The target was the competence protein ComG from Pontibacillus, or possibly a single domain of it, with the sequence: MFLFFNASLLQLQTGQKLTTNEKEQLHLETLFQMGNATLQQEANALQENDEKTYRFPYGTVTVEYVILASNDIQAQFTMVTSEGSKKIVNRKIYVDP

The starting binder was a nanobody of 120 residues: QVQLQESGGGSVQAGGSLRLSCVASGSRLRISNMDWYRQAPGKQRELVAGILTRGSTWYGDFVKGRFTISRDNAKNTVYLQMDSLKPEDTAVYYCAATPFGNSGGTPDYWGHGTQVTVSS

Modelled complex:
């Protein structure tokens, strides 16, 4: 009886940690998708290489971007969650003529 | 291809200040992100601060305005000014860098670290 409760508590603690890590990965992915969509909405108006910071629930997305010769955008997104998780994603944004 | 060299670590009493420096060399790659991380014995490495080319910054929650990151692009150098130091800030501090266009999720280049020790 006692060992069964102890094993169940350990499984819960392990599950909580994995769930917490999974939530942070979802936050990072959500931040990226929101930041990418926001930059795409602005893409036709971008005139020079620059940086932008977008603030969202659960974190921020900071993007450094370069306007290519084709007028497409090469962007590097840095997502940082409120809890300090960080991810970097590179994306090319195609701009219609 | 990028080499990172930290300096400015050392020992200081609680309430004191230190300034860390990190010089990037060895490549023509454009360095986009430059970050400071720290790792205390028995703990996971954690983000302290980071900065982009034009000065956009981020800080770990524990910093609470005590640290300031800055960057000198002409010297390829990032600085971490650490004020109001506490014994809990004792750790090895690592510089990290990510070139523009070159990341798969985490910083690509790491320094060897510099020890910061804050005594009571």

Residues are numbered sequentially along each chain, without an antibody numbering scheme. The site lay mainly on the target's β-strands. The binder's CDR2 met an acidic stretch at target Asp50 and Glu51, CDR1 reached target Glu64, Gln76, Thr78 and Lys86, and CDR3 extended from target Val66 and Gln74 to Ile88 and Asn90. All structures and changes in binding described here were computational predictions, and none was checked by experiment.

Round 1 changed binder Asn102 to Ser and Gly105 to Asn, which together were predicted to strengthen binding. Asn102 had only grazed target Gln76 and Asn90, whereas Ser102 hydrogen-bonded to both through its backbone. Asn105 bonded to the backbone of target Lys86 and lay against Lys87. The backbone bond to target Ile88 passed from binder position 105 to Gly104, and binder Ser103 gained bonds to target Asn90. The loop seemed to have settled more closely along the strand, although neither substitution could be credited alone. This variant became the working design.

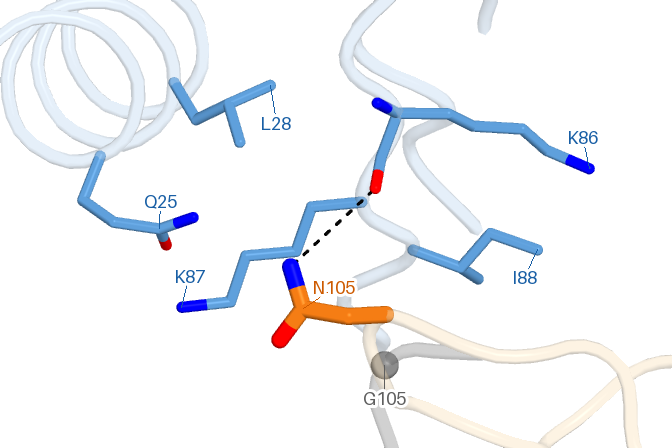
Binder Gly105 to Asn near target Lys86, Lys87 and Ile88, with the old side chain in gray, the new one in orange and target residues in blue. The close-ups each come from a single predicted structure, whose polar contacts are dashed; the text follows the consensus of the predictions, so the two can differ.

In round 2, binder Asn33 to Arg in CDR1 and Leu52 to Phe in CDR2 were jointly computed to be strongly unfavorable. Asn33 had hydrogen-bonded to target Thr78, and Leu52 had rested against target Glu51 and Thr62. The variant could not be placed reliably on the target. Either larger side chain may have crowded the interface, and both were discarded.

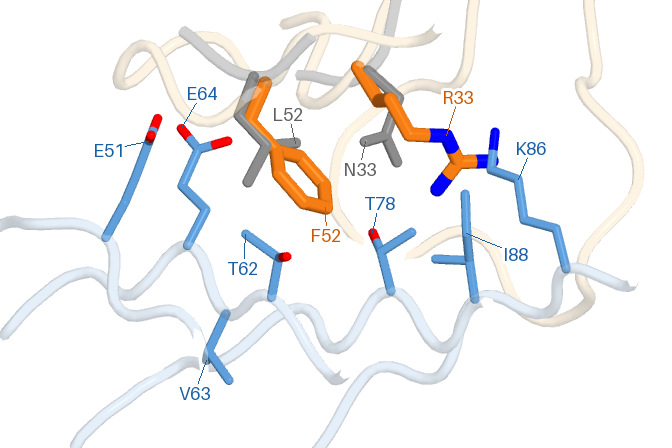
Binder Leu52 to Phe and Asn33 to Arg, overlaid on the earlier pose, near target Glu51, Thr62 and Thr78.

Round 3 changed binder Ser56 to His in CDR2, giving a poorer predicted binder. Serine had hydrogen-bonded to target Glu51 through both backbone and side chain. Histidine instead leaned on target Glu51, Lys52 and Thr62 and bonded to target Thr53. This broader contact apparently did not replace the close fit of a small hydroxyl to the glutamate, and serine was retained.

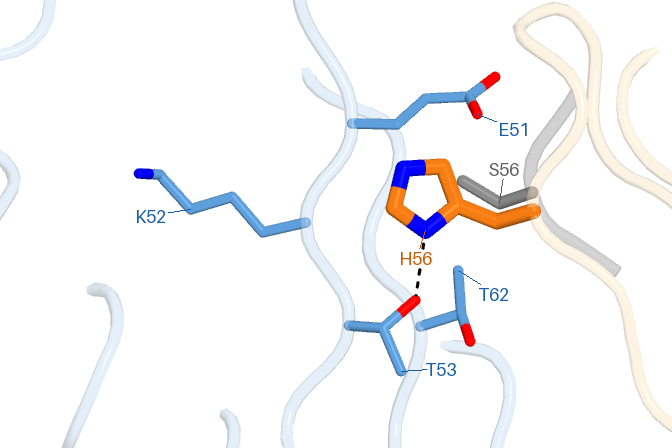
Binder Ser56 to His beside target Glu51, Lys52, Thr53 and Thr62.

Round 4 combined binder Asp35 to Tyr with Ser103 to Thr and was predicted to weaken binding greatly. Asp35 had formed a salt bridge with target Lys86, and Ser103 had bonded to target Asn90. No dependable model of the complex emerged. Losing the charge pair was a plausible cause, but the added methyl group at 103 could also have contributed. Neither substitution was kept.

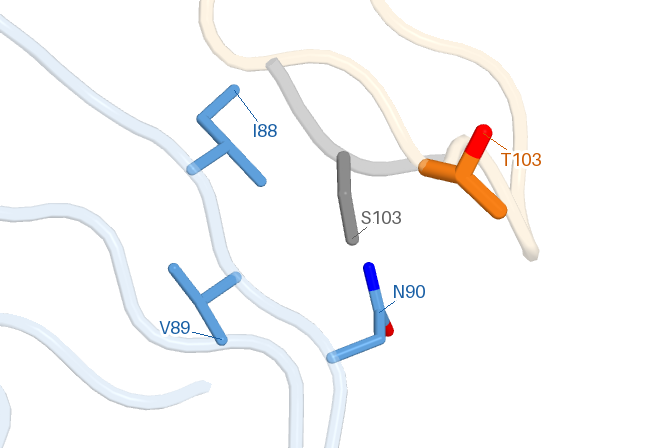
Binder Ser103 to Thr, overlaid on the earlier pose, near target Ile88, Val89 and Asn90.

Binder Arg54 to Tyr, in round 5, was predicted to be highly deleterious. This CDR2 arginine had lain across target Asp50 and Glu51, forming a salt bridge with the former and a backbone hydrogen bond with the latter. The variant's position on the target was uncertain, but a neutral ring probably suited this acidic patch less well than a flexible, positive side chain. Arginine stayed.

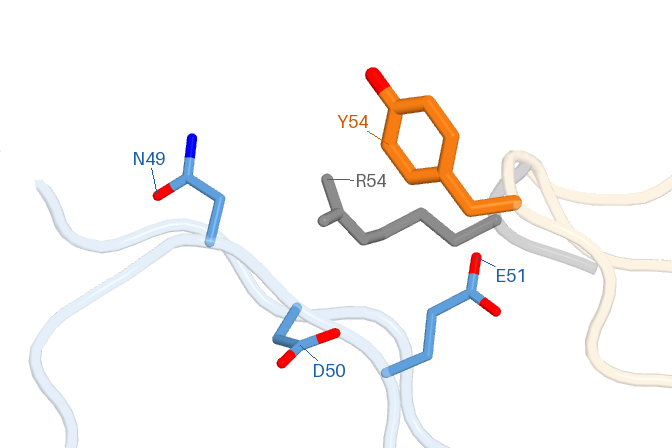
Binder Arg54 to Tyr, overlaid on the earlier pose, beside target Asn49, Asp50 and Glu51.

In round 6, binder Gly104 to Tyr was computed to be unfavorable. Glycine had paired backbone to backbone with target Ile88, which tyrosine only brushed, and the neighboring binder Ser103 lost its bonds to target Asn90. The side chain seemed to disturb the fit of CDR3 along the strand, and it was not adopted.

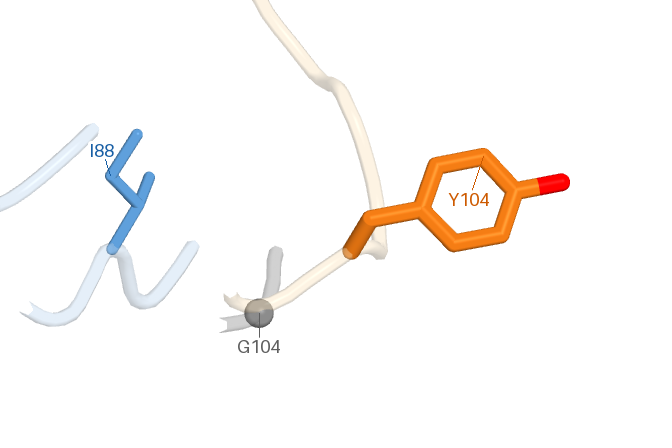
Binder Gly104 to Tyr next to target Ile88.

Round 7 changed binder Leu52 to Lys, which was predicted to weaken binding. Lysine preserved the packing on target Glu51 and Thr62, reached Glu64, and hydrogen-bonded to Gln76 and Thr78. A backbone bond to target Gln76 also shifted from binder Gly101 to Pro99. The added contacts did not explain the result, although partly burying a charge may have cost more than they returned. Leucine was retained.

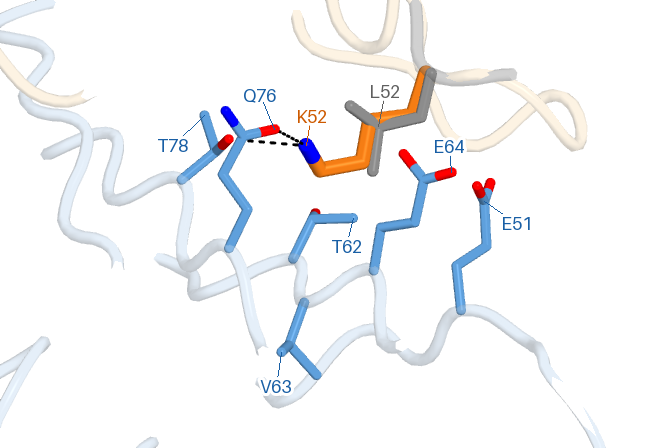
Binder Leu52 to Lys among target Glu51, Thr62, Glu64, Gln76 and Thr78.

With binder Gly104 to Phe, round 8 produced a poorer predicted binder. As with tyrosine, the backbone bond to target Ile88 and the bonds from binder Ser103 to target Asn90 disappeared. So did the salt bridge between binder Arg54 and target Asp50. Tyrosine's hydroxyl was therefore unlikely to have been the problem, and glycine remained.

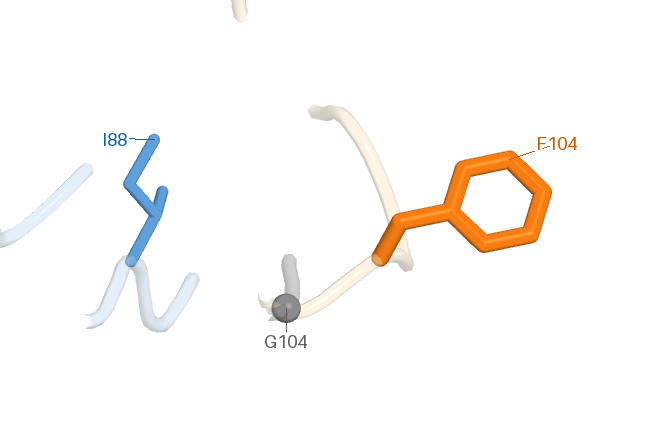
Binder Gly104 to Phe next to target Ile88.

In round 9, binder Gly101 to Leu in CDR3 was predicted to be deleterious. Leucine kept the backbone bonds to target Gln76 and Asn90 and added packing on Gln74. However, binder Phe100 lost contact with that same Gln74, binder Ser103 lost its bond to the backbone of target Asn90, and binder Trp58 left target Thr62. The new side chain appeared to gain its contact at its neighbors' expense and was dropped.

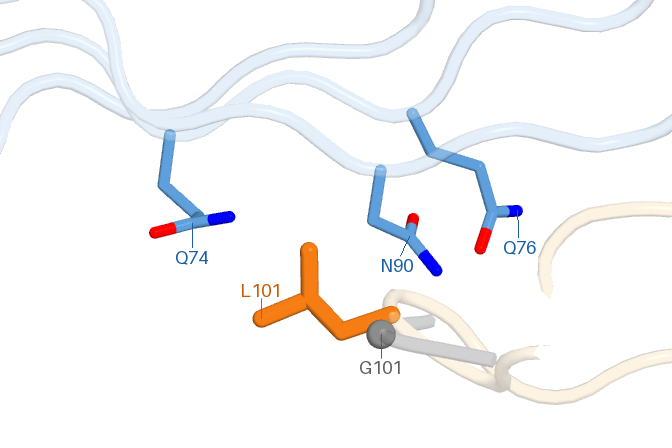
Binder Gly101 to Leu near target Gln74, Gln76 and Asn90.

Round 10 changed binder Phe100 to Trp and was computed to be favorable. Both CDR3 rings lay on target Glu64, Val66, Gln74 and Gln76, so the larger indole probably covered the same surface more fully. The predicted gain came despite loss of the salt bridge from binder Arg54 to target Asp50, suggesting that this particular pairing was dispensable. Trp100 entered the working design.

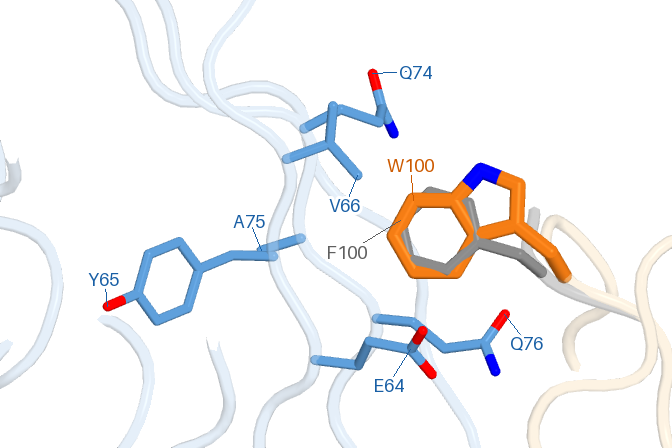
Binder Phe100 to Trp over target Glu64, Val66, Gln74 and Gln76.

Binder Gly104 to Leu, in round 11, was predicted to weaken binding. The backbone pairing with target Ile88 gave way to a glancing contact, and binder Ser103 again released target Asn90, although binder Ser102 gained a backbone bond to target Gln76. An aliphatic side chain seemed as disruptive to these contacts as an aromatic one, so it was set aside.

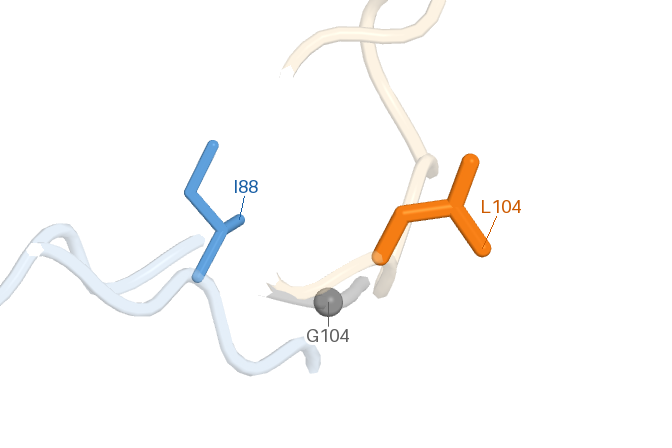
Binder Gly104 to Leu next to target Ile88.

In round 12, binder Arg54 to Glu gave a much poorer predicted binder. Even without its salt bridge, arginine had packed on target Asp50 and Glu51 and hydrogen-bonded to Glu51 and the backbone of Asn49. No convincing bound arrangement was found for the variant, consistent with repulsion between the new carboxylate and the acidic patch. Arginine was kept.

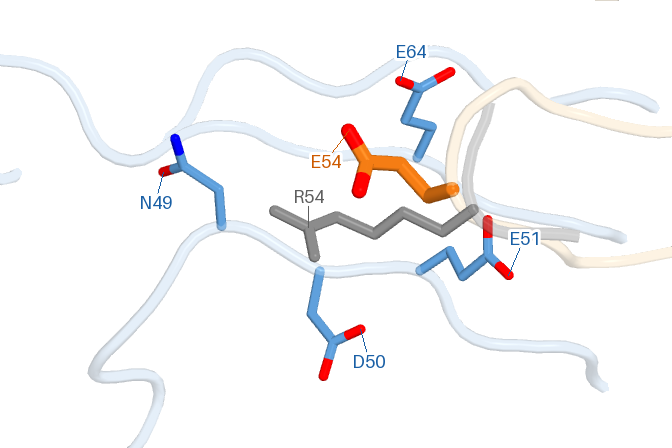
Binder Arg54 to Glu, near target Asn49, Asp50, Glu51 and Glu64.

Round 13 changed binder Gly104 to Ser, which was computed to be unfavorable. Serine preserved the backbone bond to target Ile88, so the contacts offered no explanation. Together with the larger replacements, this suggested that the loop needed a backbone shape or close approach that glycine allowed best. The working design was unchanged.

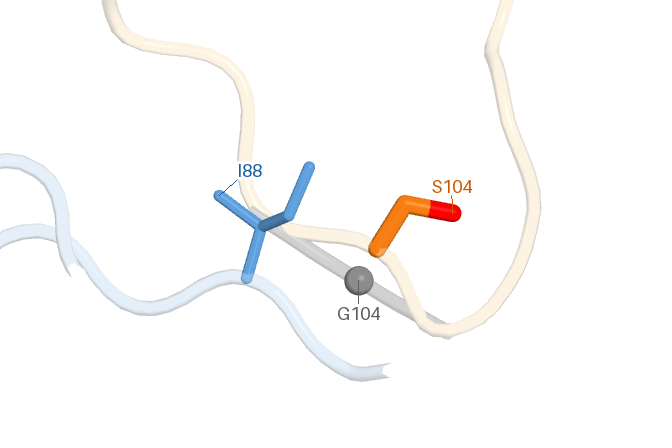
Binder Gly104 to Ser next to target Ile88.

Round 14 paired binder Ser103 to Ala with Gly104 to Leu, and the pair was predicted to be deleterious. Ala103 made no persistent contact, Leu104 lost the backbone bond to target Ile88, and binder Gly101 lost its bond to target Asn90. Binder Trp100 gained packing on target Ala75. Since Leu104 alone had already been computed to be unfavorable, the alanine's share was unclear, and neither was carried forward.

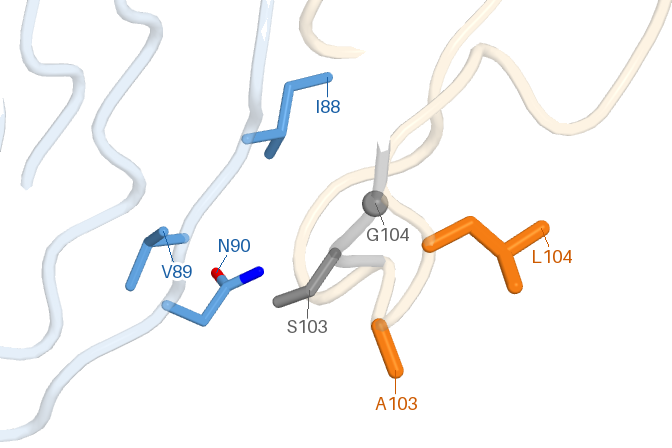
Binder Ser103 to Ala and Gly104 to Leu along target Ile88, Val89 and Asn90.

In round 15, binder Ser56 to Leu was predicted to weaken binding sharply. Leucine had no hydroxyl to offer target Glu51, and the complex could not be modelled with confidence. Like the histidine result, this pointed to a preference for a small hydrogen-bond donor, and serine stayed.

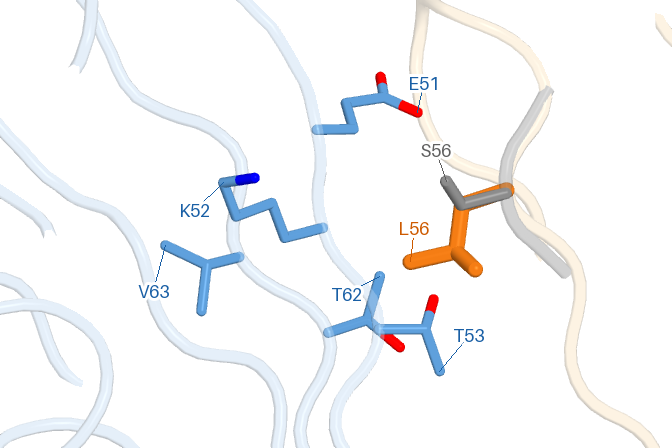
Binder Ser56 to Leu, overlaid on the earlier pose, near target Glu51, Thr53 and Thr62.

Binder Leu52 to Asn, in round 16, was computed to be strongly unfavorable. Asparagine traded the packing on target Glu51 and Thr62 for a hydrogen bond to Glu51. Binder Thr53 lost its backbone bond to target Glu51, binder Ser32 its bond to target Glu64, and binder framework residue Leu47 its packing on target Val80. Leucine's nonpolar shape probably helped seat the surrounding residues, and it was retained.

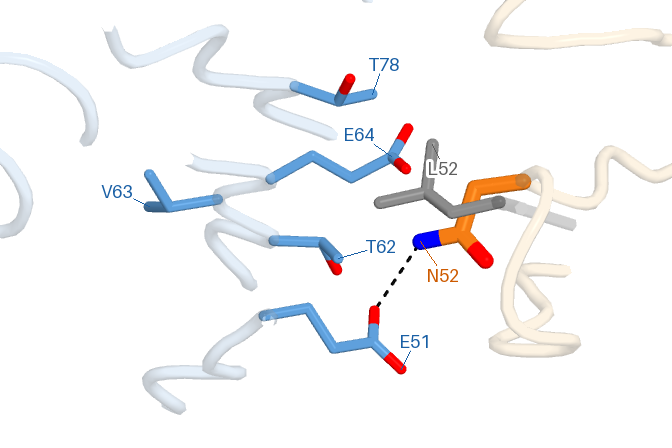
Binder Leu52 to Asn near target Glu51, Thr62 and Glu64.

Round 17 changed binder Ser103 to Leu, yielding a far poorer predicted binder. Serine had bonded to both the backbone and side chain of target Asn90, whereas leucine made only marginal contact with Ile88 and Asn90. Binder Gly101 also lost its bond to target Asn90. The position appeared to call for a small polar group, so leucine was rejected.

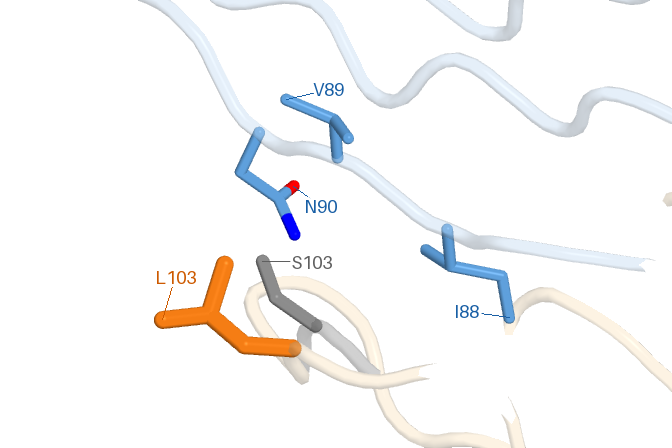
Binder Ser103 to Leu along target Ile88, Val89 and Asn90.

In round 18, binder Leu52 to Thr and Ser103 to Asp were together predicted to weaken binding. Asp103 kept the bonds to target Asn90 and added packing on Val89. Thr52 bonded to target Glu51 and touched Glu64 but no longer packed on Thr62. Binder Arg30 lost its salt bridge with target Glu64, and binder Leu47 and Thr53 lost the same contacts as in round 16. That resemblance implicated position 52 without proving it responsible, and both substitutions were discarded.

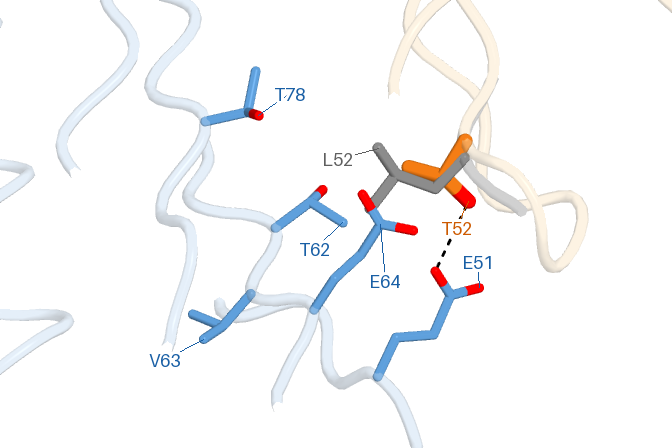
Binder Leu52 to Thr near target Glu51, Thr62 and Glu64.

Round 19 changed binder Trp58 to Tyr in CDR2 and was predicted to be beneficial. Tryptophan had covered target Thr62, Thr78 and Val80, while tyrosine kept the latter two and reached Lys86. Binder Leu47 also gained packing on target Lys86 and binder Asn33 a bond to target Gln76, although binder Gly101 lost its bond to target Asn90. The smaller ring may have let its neighbors settle closer, and it was adopted.

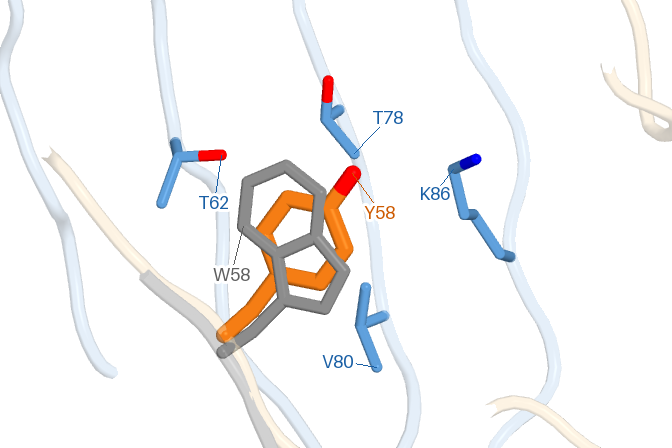
Binder Trp58 to Tyr among target Thr62, Thr78, Val80 and Lys86.

The best design overall thus carried Trp58 to Tyr, Phe100 to Trp, Asn102 to Ser and Gly105 to Asn. It was a far better predicted binder than the starting nanobody, with a confidently modelled interface, and had the sequence: QVQLQESGGGSVQAGGSLRLSCVASGSRLRISNMDWYRQAPGKQRELVAGILTRGSTYYGDFVKGRFTISRDNAKNTVYLQMDSLKPEDTAVYYCAATPWGSSGNTPDYWGHGTQVTVSS

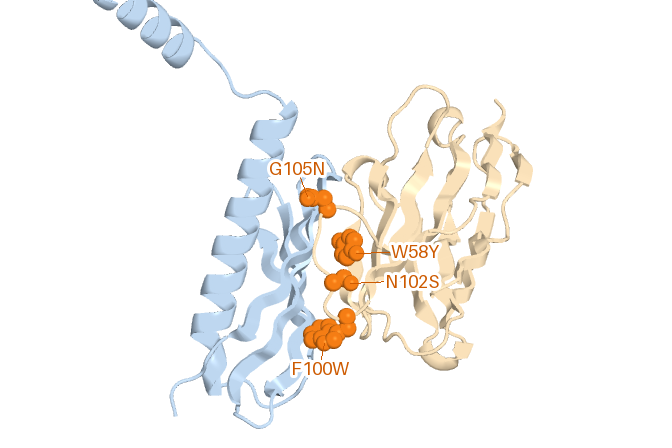
The final complex, with the target in pale blue, the binder in pale orange and the side chains that differ from the start as orange spheres.

The predictions favored a binder with aromatic rings at two places: tryptophan at 100, over target Glu64, Val66, Gln74 and Gln76, and tyrosine at 58, against target Thr78, Val80 and Lys86. Around target Asp50 and Glu51, they favored nonpolar leucine at binder position 52, positive arginine at 54 and a small hydroxyl at 56. Along target Ile88 to Asn90, they favored a compact, hydrogen-bonding CDR3, with glycine at 101 and 104, serine at 103, and Ser102 and Asn105 as a pair. Binder Arg30, Ser32, Asn33 and Asp35 supplied salt bridges and hydrogen bonds to target Glu64, Gln76, Thr78 and Lys86, although none was tested alone. The changes to avoid, by these predictions, were a polar or charged residue at binder position 52, an acidic or aromatic one at 54, added bulk at 56 or 101, a large nonpolar group at 103, and any side chain at 104.